Designing a nanobody against a tRNA-specific adenosine deaminase

A tyrosine sits on a helix near the start of the tRNA-specific adenosine deaminase from Methylacidiphilum. Its ring offers a surface to pack against and its hydroxyl a hydrogen bond, within a site rich in charged side chains. This enzyme is our target, and the binder is a nanobody.

Target sequence: MKTDQLEVDNYFMGKALEQAIEAFEKGEVPIGAVIVRDQKILGMGRNRVEECCDVTAHAEIEAIRNAQLLLGDWRLTATTMYVTKEPCLMCYGAILLSRIARVVFGIEDPKKGIFQPRTFFFNGGKKLEITSGIRSEESLELMKRFFFALRNKKRELPLCDIEIS

Starting nanobody: QVQLVESGGGLVQAGGSLRLSCAASESISSFGNMGWFRQAPGPEREFVATITIRIGLTYYRNSVKGRFTISRDNAKNTVYLQMNNMKPEDTAVYYCAADPPNRYVEGYQWAYWGQGTQVTVSS

In silico complex, binder last:
């Protein structure tokens, strides 16, 4: 059976979306990330800003920390990060410092995203590979549901009680 | 051990419809994702559709968007694939697959697979 890069990317973005769904159910901005090398997940993360009272508790940062713990190494060479939303400046810096080779993301972030044409960065003499738009419709739907629920918080319905069929 | 059993395959004329079922041996609510794959004669298996069990988000291969619908019935522990406006190129063995949530995978491979059901679309 042949497997192409698009099918691999779709599969692992699905794993990032599982993290995003968990964040959604916990009342967090629904962003999830996984870090993969040789088709093995090394780390997962979800947004925990509210839970941890920590502005840096982004999905990407948690996934990086967990991958580094699993490997016992801060270097995440030859890895791909899958993240449901375009990384911000902080997370992009962490991605570069950890030596991640490729980033695959879902929805763009026109206000806080970093992957504008003039913001390309080199990682040890190689460009960081970037693929966008993978399973973006699902990421967008989660974001829409989250912010709709947030705007209507006076209804006092916890996000975890919202039934989705 | 989780078992997945496909049914509903068969012969259909072009433009016709079939509904595939995938019955799980345990509650599907224990899975993160379920999906359908197909393999035509030749070396290549391809995904068709996936659904996130807990929240109902669906994702489709472009060639089947608008024609196929994946759905779930938690009470019956079953996932369905409704296939409308079928074409000869949809002819394949269709497989159901499932993954537990948040699994640290070692390799691109779904955890559980069915044995497949043949779908044939005559022109």
């Amino acid at each position: 059976m042949k497997t192409d890069q698009l099918e691999v990317d779709n599969y692992f973005m699905g794993k990032a979306l599982e993290q995003a769904i968990e964040a959604f159910e916990k009342g967090e901005v629904p962003i999830g990330a996984v870090i993969v090398r040789d088709q093995k997940i090394l780390g997962m993360g979800r947004n925990r800003v509210e839970e941890c009272c920590d502005v840096t508790a982004h999905a990407e940062i948690e996934a990086i920390r967990n991958a580094q713990l699993l490997l016992g190494d801060w270097r995440l060479t030859a890895t791909t990060m899958y993240v449901t939303k375009e990384p911000c400046l902080m997370c992009y810096g962490a991605i570069l410092l950890s030596r991640i080779a490729r980033v695959v993301f879902g929805i763009e972030d026109p206000k806080k995203g970093i992957f504008q044409p003039r913001t390309f960065f080199f990682n040890g003499g190689k460009k960081l590979e970037i693929t966008s738009g993978i399973r973006s419709e699902e990421s967008l739907e989660l974001m829409k549901r989250f912010f709709f629920a947030l705007r209507n918080k006076k209804r006092e319905l916890p996000l975890c009680d919202i039934e989705i069929s | 051990q989780v078992q997945l059993v496909e049914s509903g395959g068969g012969l259909v004329q072009a433009g016709g419809s079939l509904r595939l079922s995938c019955a799980a041996s345990e509650s599907i609510s224990s899975f993160g994702n379920m999906g359908w794959f197909r393999q035509a004669p030749g070396p290549e298996r391809e995904f068709v559709a996936t659904i996130t069990i807990r929240i109902g988000l669906t994702y489709y291969r472009n060639s089947v968007k608008g024609r196929f619908t994946i759905s779930r019935d938690n009470a019956k522990n079953t996932v369905y694939l409704q296939m409308n406006n079928m074409k000869p190129e949809d002819t394949a063995v269709y497989y159901c697959a499932a993954d537990p949530p948040n699994r640290y995978v070692e390799g691109y491979q779904w955890a559980y697979w069915g044995q497949g059901t043949q779908v044939t679309v005559s022109s």

Numbering is sequential along each chain, not by an antibody scheme, and that tyrosine is target Y11. The binder's CDR3 loop surrounds it, while CDR2 lies against target I21 and E138. Every structure and effect here is a model's prediction, untested by experiment. Each candidate mutates the parent, the best binder so far.

What happens with R103S/G107K? Binder R103 grazes target Y11, I41 and M44, and G107 shares a backbone hydrogen bond with target Q39.

Result: The candidate ranks far worse, with no reliable placement on the target. Glycine may allow a close backbone approach that lysine hinders, though either mutation could be responsible.

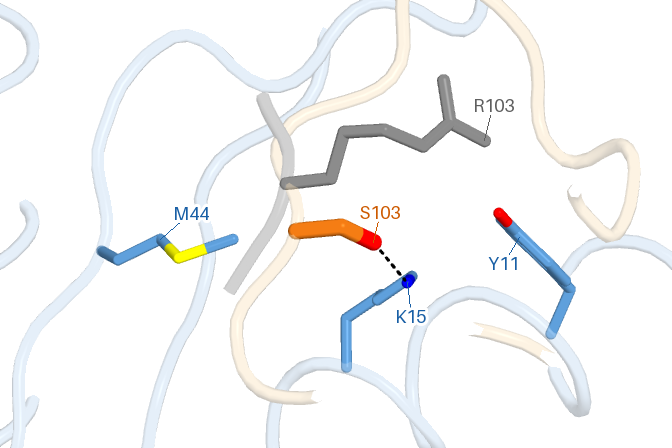
R103S beside target Y11, K15 and M44, with the old side chain gray, the new one orange and target residues blue. Dashes in these pictures mark polar contacts in a single prediction; the description keeps to bonds found in a majority of the models.

How does N33E/N102F/Y104F fare? Binder N33 hydrogen-bonds to target E18, and N102 to E18 and Q19. Binder Y104 lies along target I41 to M44, bonding to the M44 backbone.

Result: The modelled interface improves greatly, and this becomes the parent. E33 forms a salt bridge with target R135, despite the nearby negative E138. F102 rests on target M44, while F104 only brushes target K40. Binder R54 gains a salt bridge to target E18, and V105 loses its hold on target F12 and I41. New charge pairs and nonpolar packing probably outweigh the losses, but no single mutation can be credited.

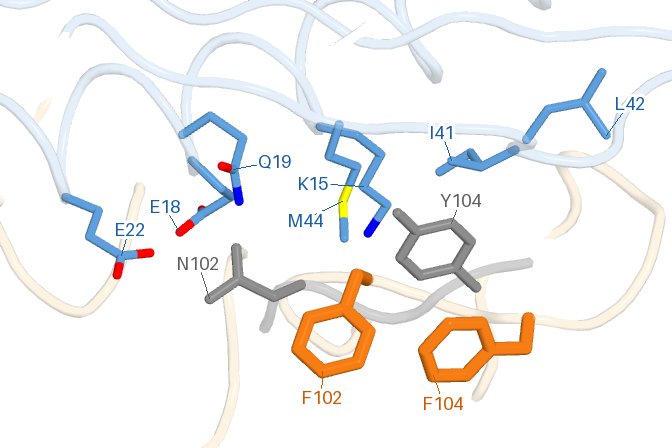
Y104F and N102F near target E18, Q19, I41 and M44.

What about G56L/L57F in CDR2? G56 skims target R145, and L57 nestles among target I21, E138, E141 and L142.

Result: The predicted effect is strongly negative, and no dependable complex emerges. A rigid ring may fit poorly where leucine sits.

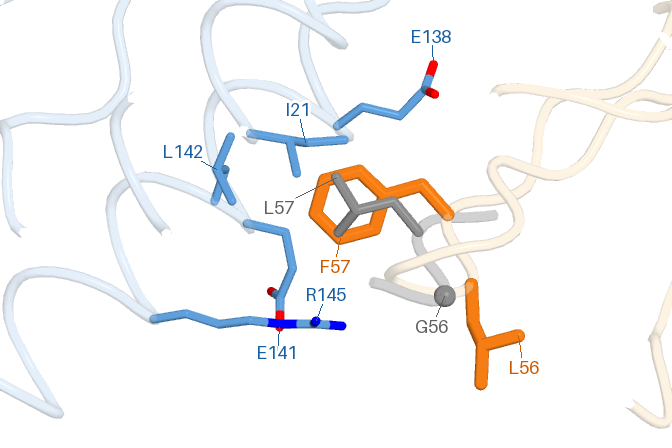
G56L and L57F with target I21, E141, L142 and R145.

Where does I55L/F102L lead? I55 touches target I21 and bonds through its backbone to target R145, while F102 covers target M44.

Result: It ranks far worse. L55 adds target F24, and L102 keeps M44 and gains a backbone bond to target E18. However, binder R54 and P101 lose their contacts with E18, which suggests that removing the ring at 102 unsettles its surroundings.

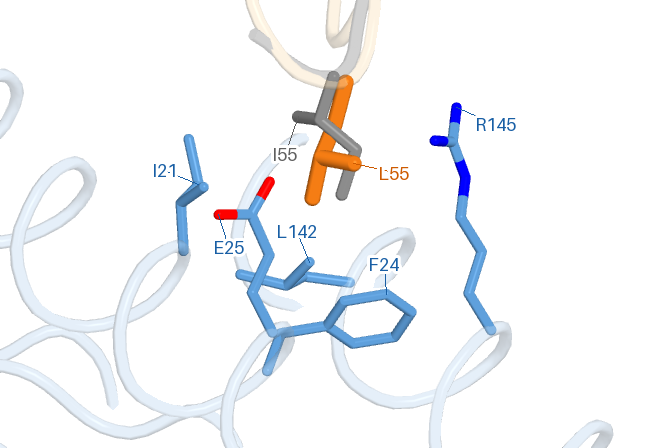
I55L among target I21, F24 and R145.

What would you expect from P101R/G107Q? P101 leans on target E18, and G107 pairs with the backbone of target Q39.

Result: The pair is predicted to be very harmful, leaving no credible binding arrangement. Proline and glycine both shape a backbone, so CDR3 may lose its conformation.

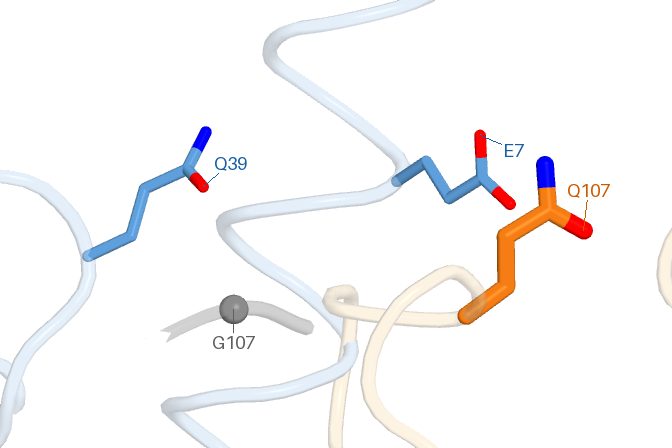
G107Q laid onto the parent's pose, beside target E7 and Q39.

How might Y59G/F104W behave? Y59 lies against target R135 and E138, while F104 hardly reaches target K40.

Result: The ranking falls steeply, and the binder cannot be placed with confidence. Glycine plausibly strips away useful packing, and tryptophan may be hard to accommodate.

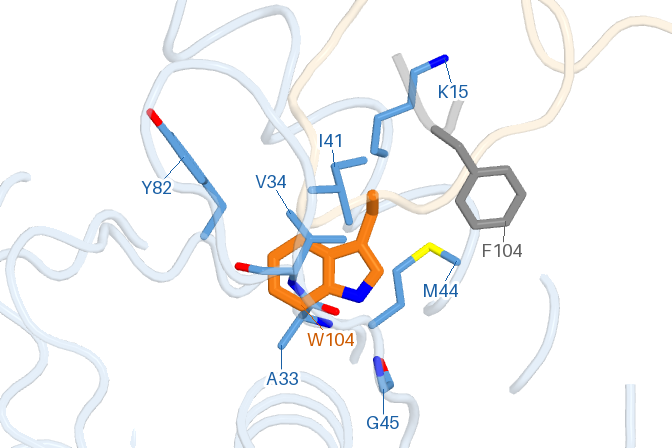
F104W laid onto the parent's pose, near target K15, I41 and M44.

And T58S/D99V? T58 grazes target E138. D99 packs against and hydrogen-bonds to target Y11, and forms a salt bridge with target K15.

Result: This is predicted to weaken binding greatly, with no trustworthy structure. Valine can make neither polar interaction, so D99V is the likelier cause.

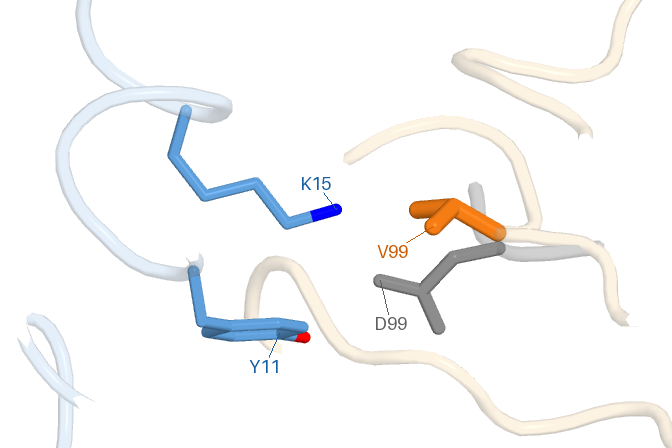
D99V laid onto the parent's pose, with target Y11 and K15.

What follows from L57P/Y108F? L57 sits between target I21 and the helix bearing L142, and Y108 contacts target E7, V8, Y11 and Q39.

Result: The candidate ranks far worse and has no settled position. Phenylalanine retains the ring, so suspicion falls on proline, which shortens the side chain and constrains the backbone.

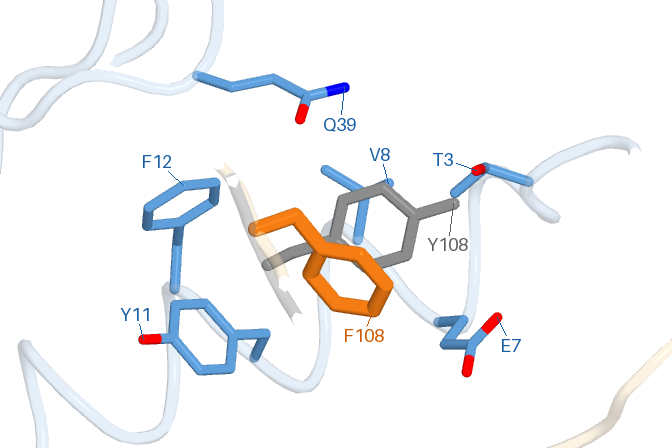
Y108F among target E7, V8, Y11 and Q39.

What does T50F/V105L do? T50 makes only glancing contact with target R135, as V105 does with target Q39.

Result: The predicted effect is sharply negative, without a convincing complex. Both side chains grow, so crowding is possible, but the contacts offer no clear explanation.

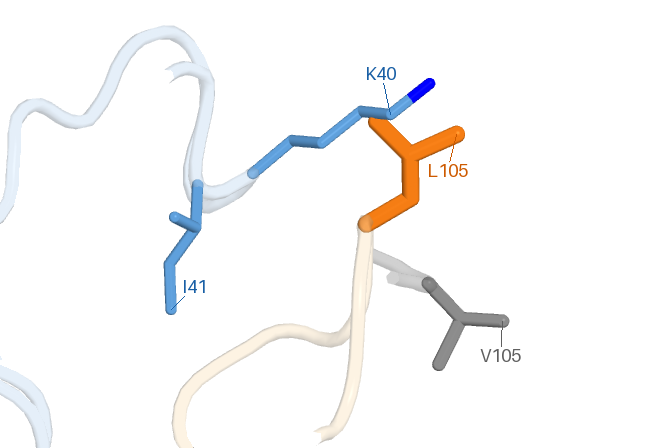
V105L laid onto the parent's pose, near target K40 and I41.

How about G56A/P100L? G56 lies at the edge of target R145, and the P100 backbone bonds to target K15.

Result: The modelled interface deteriorates. Both contacts persist, so they do not explain the decline, though losing proline's rigidity might.

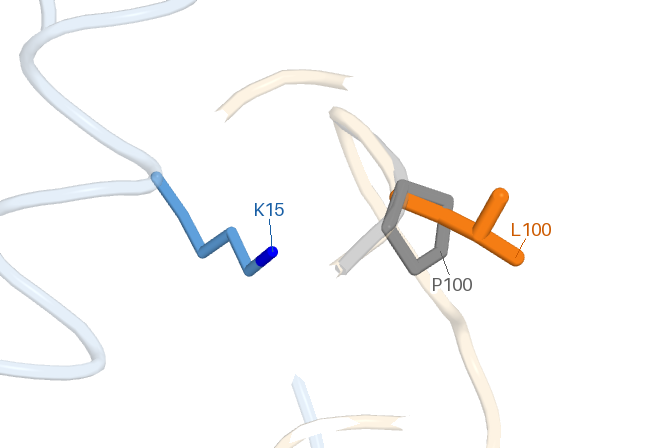
P100L beside target K15.

What comes of G56I/Y108W? G56 again just reaches target R145, and Y108 occupies the patch around target V8 and Y11.

Result: The pair is predicted to be harmless, ranking about the same, and is not kept. W108 adds target F12, while the backbone bond to target R145 passes from binder I55 to I56. Position 56 can evidently hold a larger residue in this setting.

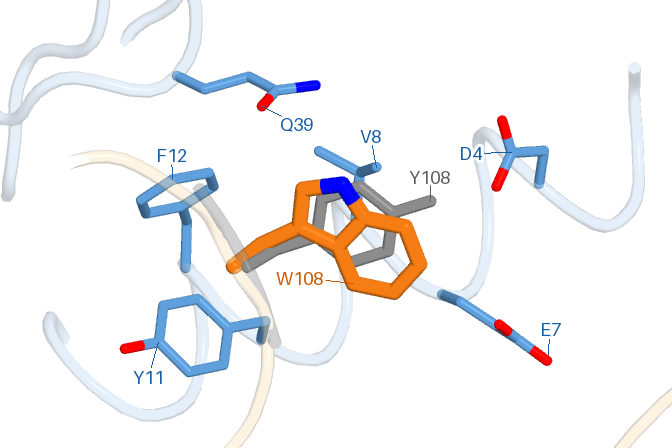
Y108W among target V8, Y11, F12 and Q39.

How does Y59H/Y108E compare? Y59 meets target R135 and E138, and Y108 meets target E7, V8, Y11 and Q39.

Result: It ranks far worse, and its placement is uncertain. Glutamate removes an aromatic surface and may repel target E7, while histidine may cover less than tyrosine.

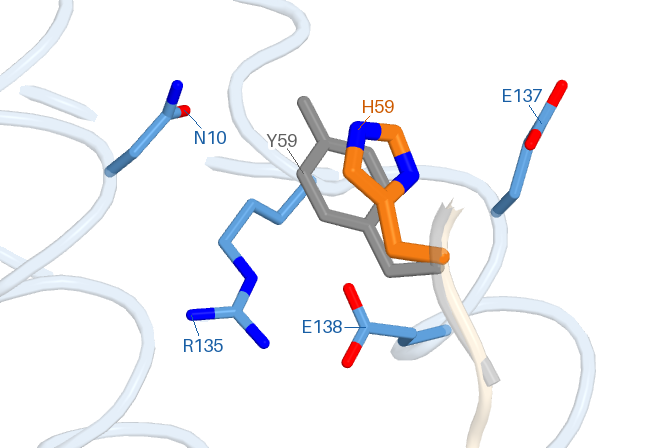
Y59H laid onto the parent's pose, near target N10, R135 and E138.

What of I55L/V105G? I55 contacts target I21 and R145, while V105 only skims target Q39.

Result: The candidate ranks better and becomes the parent. L55 keeps both contacts and adds target F24, and G105 lightly touches target Q39 and K40. The extra nonpolar packing may help, as may less bulk at 105. Since I55L appears here too, F102L looks more responsible for the earlier decline.

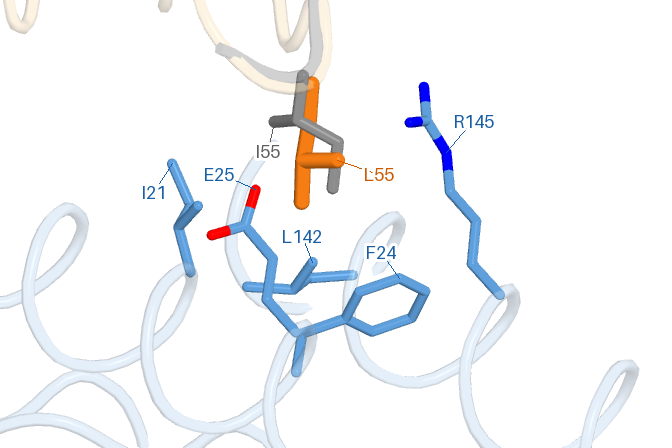
I55L with target I21, F24, L142 and R145.

Where would you rank L55Y/W110K? L55 rests on target I21 and F24, and W110 on target Y11.

Result: The mutations are predicted to be very harmful, and no reliable pose remains. Tyrosine may be too large for its patch, and lysine gives up a ring beside target Y11.

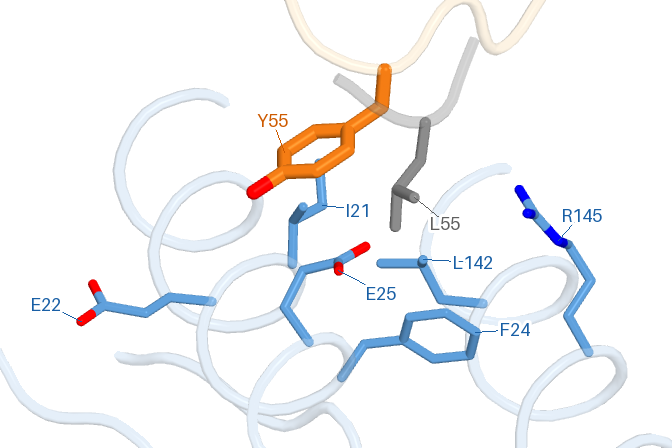
L55Y near target I21, F24 and E25.

What happens with G32A/G107L? G32 brushes target E18, and G107 holds its backbone bond to target Q39.

Result: It ranks far worse, with no well-defined complex. Lysine, glutamine and leucine at 107 all accompany steep declines, which suggests a need for glycine, although none is tried alone.

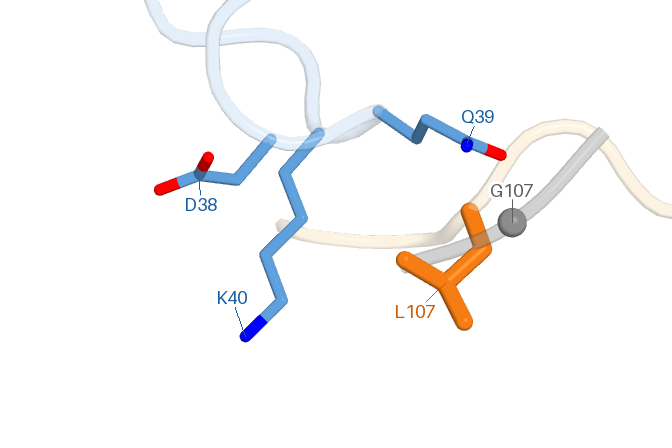
G107L beside target D38, Q39 and K40.

How does Y59R/W110F fare? In this parent, Y59 touches target N10, R135 and E138, and W110 lies against target Y11.

Result: The pair is predicted to strengthen binding and is kept. R59 preserves the packing and adds a salt bridge to target E138, which may outweigh its closeness to the positive R135. F110 still meets target Y11, so a smaller ring appears sufficient.

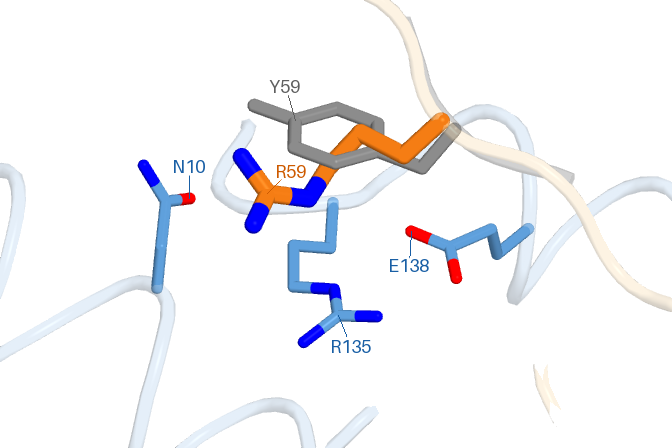
Y59R with target N10, R135 and E138.

The best design overall carries N33E/I55L/Y59R/N102F/Y104F/V105G/W110F. It ranks far better than the start, and its interface is confidently predicted.

Final nanobody: QVQLVESGGGLVQAGGSLRLSCAASESISSFGEMGWFRQAPGPEREFVATITIRLGLTRYRNSVKGRFTISRDNAKNTVYLQMNNMKPEDTAVYYCAADPPFRFGEGYQFAYWGQGTQVTVSS

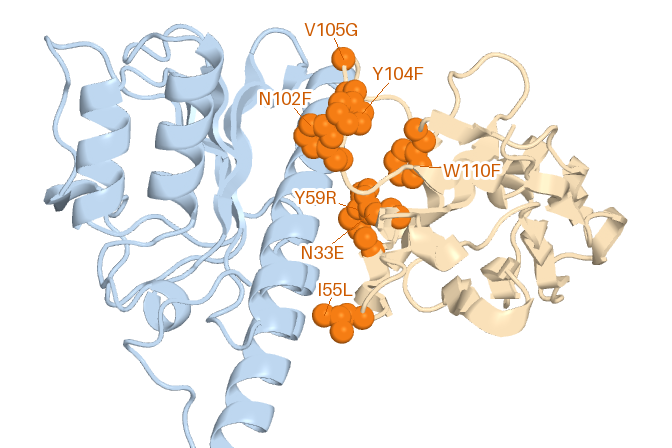
The whole final complex, with the target pale blue, the binder pale orange and side chains that differ from the start as orange spheres.

What, then, does this target want? Around target Y11, the predictions favor aromatic rings at binder positions 108 and 110, and an aspartate at 99 that also pairs with target K15. Elsewhere in CDR3, they favor phenylalanine at 102 against target I41 and M44, prolines at 100 and 101, and glycine at 107 beside the backbone of target Q39.

In CDR2, they favor leucines at 55 and 57 on the nonpolar patch of target I21, F24 and L142. Complementary charges complete the modelled interface: binder E33 with target R135, R54 with target E18 and E25, R59 with target E138, and K65 with target E137.

Because the mutations come in groups, these preferences remain inferences. Within that limit, the predictions argue against rings at 55 or 57, proline at 57, charges at 108 or 110, a nonpolar residue at 99, and replacing the glycine at 107.